The target is RHTO0S22e01728g1_1 from Rhodotorula toruloides.

Target sequence: MSSRLRRLPRTVAHLDLSQHRSMKEDITAALKTYPWLVKVSLWSGLEWSTVLRSLGRILPSLEHLELAVCETLSLSDILHILEGPNKIRQLRRLTLRVCHLYDYGPLQPPEHFIPIAELAEREKVELEGLWAILAGIAKQERNDRLEAEREKEQEKRREISRAAAASPPEW

Starting binder sequence: GPLPLPQANEKILYEIFALLAGTDEDSSVRVTDRDTGDTYEVTKERDDDADTVTYTLTRSDGTTSSVTVPADEDPDDVADKVAAL

Co-folded model of the target and the binder:
């Protein structure tokens, strides 16, 4: 009885489950029946690293993934969906809405996510959400610091050259 | 006179109910139809004092329809009622 008319039409490409707190296996089963999905929003948790690593296989058309609340994300969990054998191949946008980054538990500083931002840029994946904003700021601050050190070193070299040119040889 | 309000696709509502029936928690599911751009959001809310569950459909134009059922009603009957929203 419950199986009749049980499939989303293929015209449905976006599924928002960010307000649906199911066991990870329930979510995996549902997603396997909709391989044409282009955008998915999930309520993520600690047990979801295996779900994230399988998304590339079960959702081959996925272009936009939103993780609405992430309790703990490792760099490794995110790298697995951006590169390597479990990459989500069509991914164009990754939205990370993580409230535990600085409010409720072990915080990861924004610099921790700079490698994710650099990898996403290389793989042409747009990062969105609070961590993406903070990682972008931290990356820009790092780049500004490196430029200032280069400029400081160049000015030091120019001063040495000017001093040498202005002082005739002692003899 | 004004045109009738858009009606939700029955197939979409059956499947949203199937997802909502997979949990006893208050929750919602939203889908977007790629061809039309329309959204369908169904919210499930329990009232433990009344022993009822209310399913509310919100359409892309902001209009709503709802149905309230006893918490122990046959899920197949509930599915038909939700799909009729």

All structures and binding outcomes here are predicted by computation, and none has been measured.

## Trial 1

What happens when the starting binder takes L to F at position 19 and V to L at position 31?

Result: Predicted binding is greatly reduced, so the start remains the working design. In the original, L19 in the first helix hydrogen-bonds through its backbone to target H20, and V31 in the first strand rests against target V12. The variant cannot be placed reliably. Either larger side chain may crowd the interface.

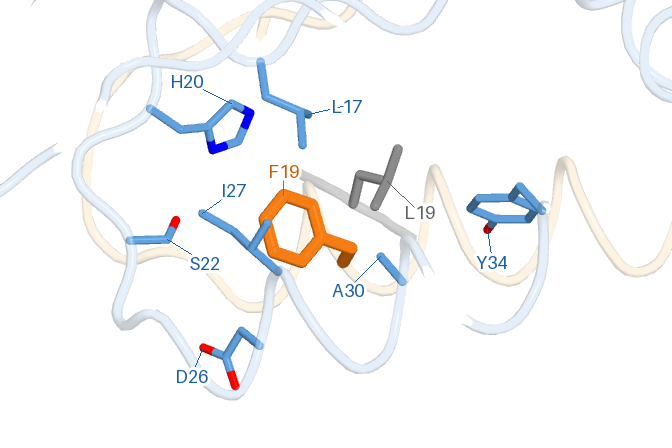
L to F at position 19, old side chain gray and new orange, with target residues including L17, H20 and I27 in blue. Here and below, any dashes link polar atoms that lie close in one sampled model; a bond that most other predictions lack is treated as absent in the text.

## Trial 2

How does E to L at position 15, in the first helix, fare?

Result: It is strongly disfavored by the calculation. Binder E15 lies against target R6, R7 and L8, hydrogen-bonding to the target's Y34 and R7 backbone. Leucine's side chain cannot form such bonds, which may explain why no dependable complex emerges.

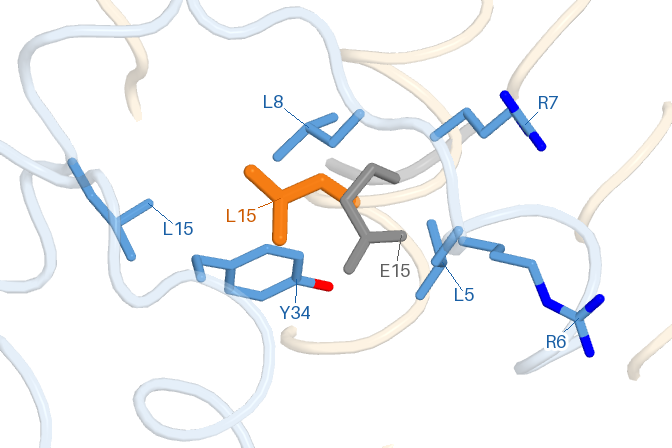
E to L at position 15, with target R6, R7, L8 and Y34.

## Trial 3

What follows from K to A at position 11, in the same helix?

Result: Predicted binding is improved, and A11 joins the working design. Lysine has no stable partner, while alanine grazes target L5 and R7. Such faint contacts explain little, though removing a positive charge near target R7 may ease repulsion.

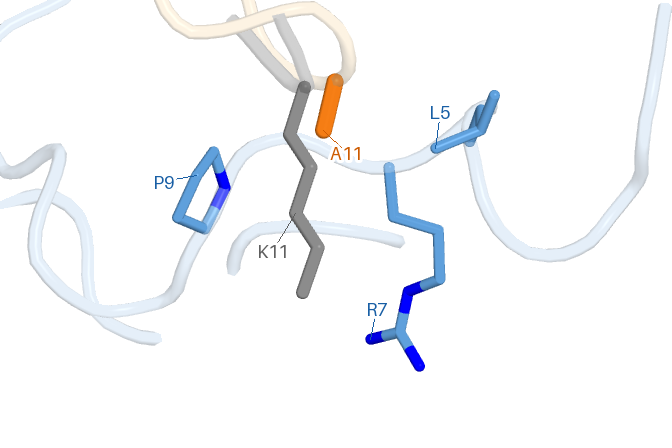
K to A at position 11, with target L5, R7 and P9.

## Trial 4

What is the effect of E to I at position 15 with T to D at position 23?

Result: The pair ranks far lower. In the working design, E15 contacts target L8 and hydrogen-bonds to target Y34, while loop residue T23 meets the target's H20 and bonds to its R21 backbone. The variant's placement is uncertain. Losing glutamate may suffice, as in trial 2, but the effects are not separated.

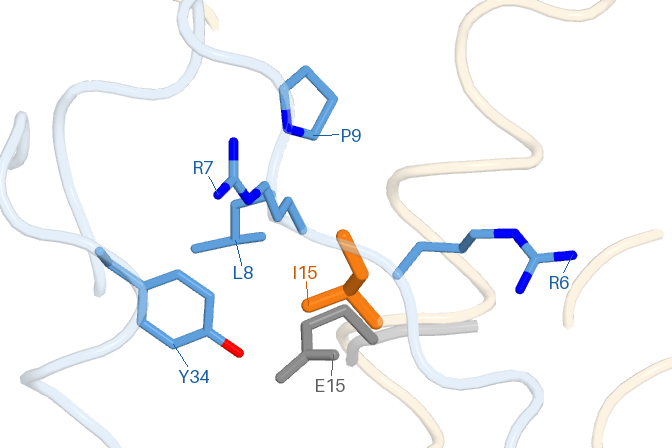
E to I at position 15, with target R7, L8 and Y34.

## Trial 5

Where do S to G at position 27 and E to A at position 73 leave the design?

Result: Predicted binding is essentially unchanged, and neither substitution is kept. Strand residue S27 packs and hydrogen-bonds with target H20, whereas glycine only brushes target Q19 and H20. Loop position 73 has no lasting contact either way. Binder T23 loses target H20, but binder Y14 and V31 gain packing with target R6 and L8, respectively, perhaps balancing the losses.

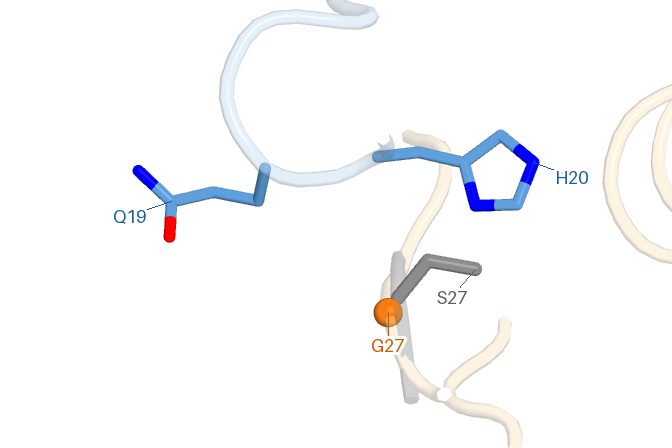
S to G at position 27, with target Q19 and H20.

## Trial 6

How do D to N at position 33 and R to E at position 34 perform?

Result: The modelled interface deteriorates sharply, leaving no clear binding arrangement. Beforehand, D33 at the strand's end hydrogen-bonds to target T11, and loop residue R34 bonds to the backbones of target R10 and T11 while touching target A13. Both substitutions alter charge, and either could unsettle this segment.

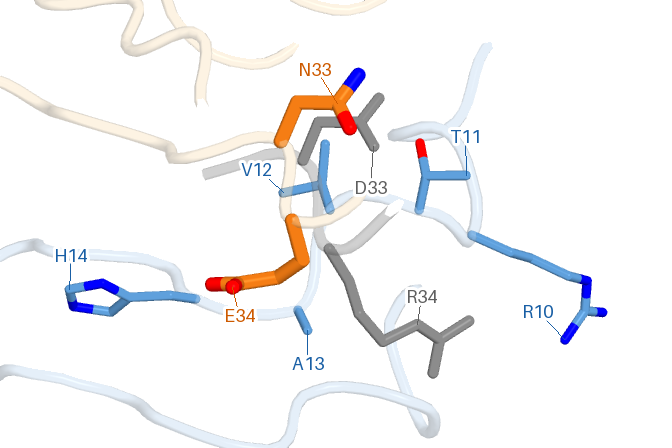
D to N at position 33 and R to E at position 34, with target R10, T11 and A13.

## Trial 7

What comes of E to D at position 25 with S to F at position 27?

Result: The variant comes out far behind. Binder loop residue E25 only skims target R21, while binder S27 hydrogen-bonds to target H20. Afterward, no convincing fit appears. A bulky ring replacing serine is a plausible cause, though it is not tested alone.

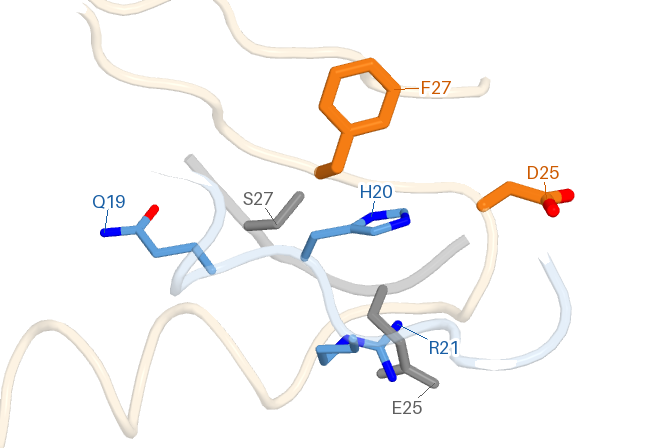
E to D at position 25 and S to F at position 27, with target Q19, H20 and R21.

## Trial 8

What happens with G to Q at position 22 and S to G at position 27?

Result: The calculation strongly favors the pair, and both enter the working design. In the first helix, G22 hardly reaches target S22 and D26. Glutamine packs against both and hydrogen-bonds to the target's H20, S22 and D26 backbone. Binder G27 gives up serine's bond to target H20 and just brushes target Q19. As in trial 5, binder Y14 gains target R6 and binder T23 loses target H20. Since that trial included G27 without benefit, glutamine's polar reach is the likelier explanation, although the substitutions may cooperate.

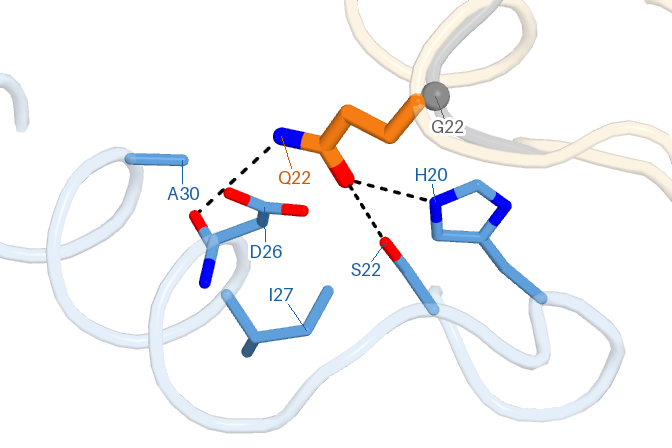
G to Q at position 22, with target H20, S22 and D26.

## Trial 9

How does the design respond to I to Q at position 12 and S to L at position 28?

Result: It ranks much lower. Helix residue I12 sits against target P9 and V12, and strand residue S28 pairs backbones with target Q19. The variant finds no trustworthy orientation. A polar amide may suit that nonpolar patch poorly, or leucine may disturb the strand pairing.

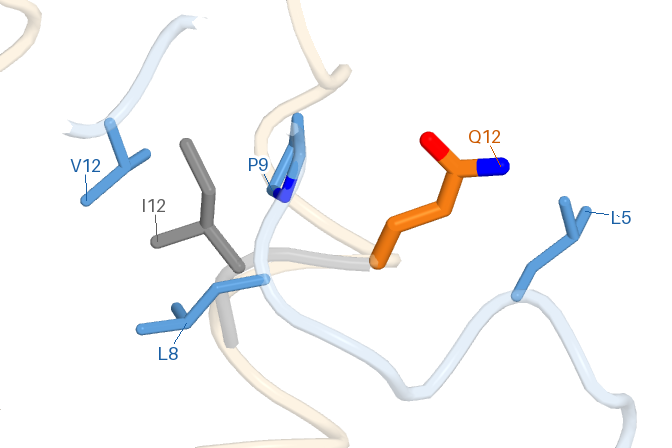
I to Q at position 12, overlaid on the earlier design's pose, with target L8, P9 and V12.

## Trial 10

What does L to Y at position 19 do alone?

Result: Predicted binding is sharply reduced. Binder L19 makes a backbone hydrogen bond to target H20, and with tyrosine the docking becomes uncertain. Tyrosine has the same backbone groups, so the ring's size or shape is the probable obstacle, consistent with trial 1.

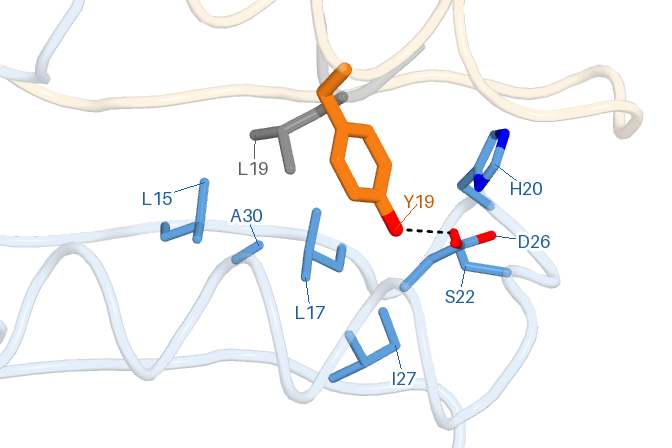
L to Y at position 19, with target L17, H20 and I27.

## Trial 11

How does D to R at position 33 compare with the working design?

Result: It comes out behind. Aspartate's hydrogen bond to target T11 gives way to glancing contact with target T11 and V12, and binder T23 loses its bond to the target's R21 backbone. A short hydrogen-bond acceptor seems to suit this threonine better than a long, positive side chain.

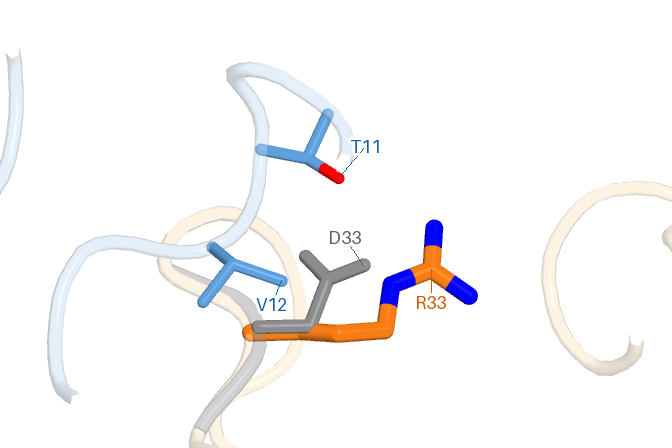
D to R at position 33, with target T11 and V12.

## Trial 12

What follows from E to L at position 15 with L to T at position 20?

Result: These helix substitutions are heavily disfavored. Binder E15 lies against target L8 and Y34 and hydrogen-bonds to the latter, while binder L20 scarcely meets target H20. The variant has no well-defined placement. Leucine at 15 was damaging alone in trial 2, so threonine's share is unknown.

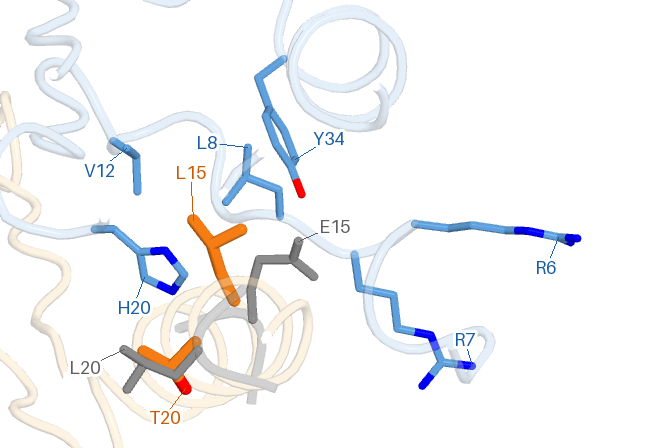
E to L at position 15 and L to T at position 20, with target L8, H20 and Y34.

## Trial 13

What if A to K at position 11 and Q to G at position 22 restore those starting residues?

Result: The modelled interface deteriorates greatly. Binder A11's light contacts with target L5, R6 and R7 shrink to R7 alone. Glycine loses glutamine's hydrogen bonds and merely grazes target D26, and binder T23 releases the target's R21 backbone. This agrees with trials 3 and 8, without apportioning the loss.

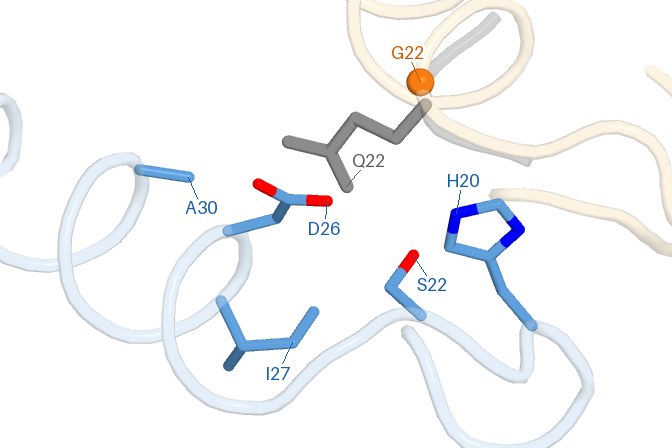
Q to G at position 22, with target H20, S22 and D26.

## Trial 14

What is the effect of D to L at position 26, in the loop before the first strand?

Result: The design ranks far lower. Binder D26 makes only marginal contact with target Q19, yet leucine leaves the complex unresolved. The contacts do not explain this, though aspartate might support the loop's shape.

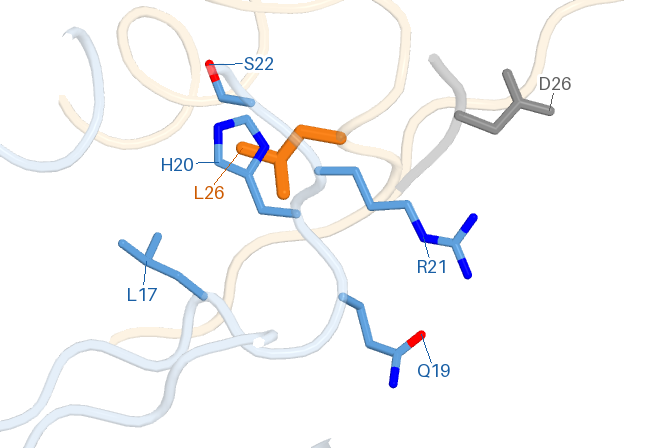
D to L at position 26, overlaid on the earlier design's pose, with target Q19, H20 and R21.

## Trial 15

How does Q to N at position 22 fare?

Result: Predicted binding is much reduced. Glutamine's bonds to target H20, S22 and D26 disappear. Asparagine instead lies against target M23 and E25 and pairs backbones with target K24. Binder D24 gains a salt bridge to that lysine and binder T23 regains target H20, but these do not compensate. The shorter amide apparently cannot span the original partners.

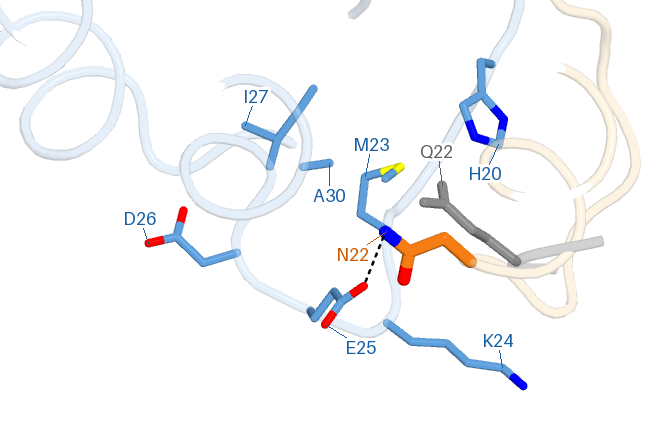
Q to N at position 22, with target H20, M23, K24, E25 and D26.

## Trial 16

What comes of G to E at position 27?

Result: It comes out far behind. Glycine lightly touches target Q19, whereas the glutamate variant cannot be positioned with confidence. With serine and glycine tolerated, and phenylalanine part of a disfavored pair, this position probably needs a small residue.

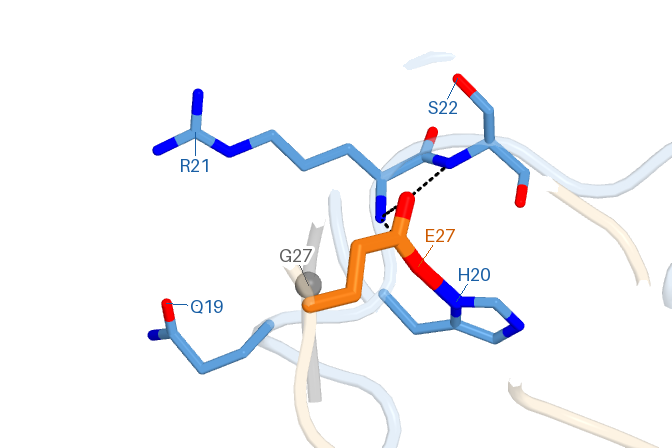
G to E at position 27, with target Q19, H20 and R21.

## The resulting design

The best design comes from trial 8 and ranks far higher than the start. It carries K to A at position 11, G to Q at position 22 and S to G at position 27.

Final sequence: GPLPLPQANEAILYEIFALLAQTDEDGSVRVTDRDTGDTYEVTKERDDDADTVTYTLTRSDGTTSSVTVPADEDPDDVADKVAAL

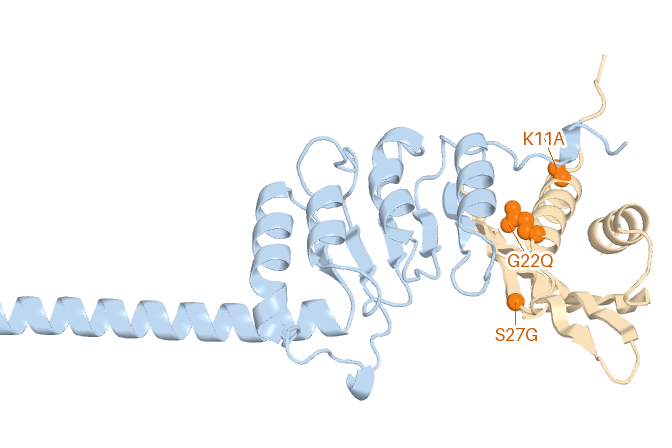
The final complex, target pale blue and binder pale orange, with side chains that differ from the start as orange spheres.

The predictions favor a binder that holds this target with a strand and a helix. Along the strand and following loop, binder S28, R30, T32 and R34 pair backbones with target Q19, D16, H14, A13 and T11. Binder V29 adds nonpolar packing against target L17 and H20, and binder V31 against target V12, while the short acceptor D33 engages target T11.

On the helix, the favored design has hydrophobic I12 against target P9 and V12, Y14 against target R6, glutamate at 15 bonding to target Y34, and leucine at 19. Glutamine at 22 supplies an amide long enough to reach target H20, S22 and D26. Small residues suit binder positions 11 and 27.

The calculations argue against aliphatic replacements at binder position 15, aromatic rings at 19, a shorter side chain at 22, leucine at 26, bulk at 27 and arginine at 33.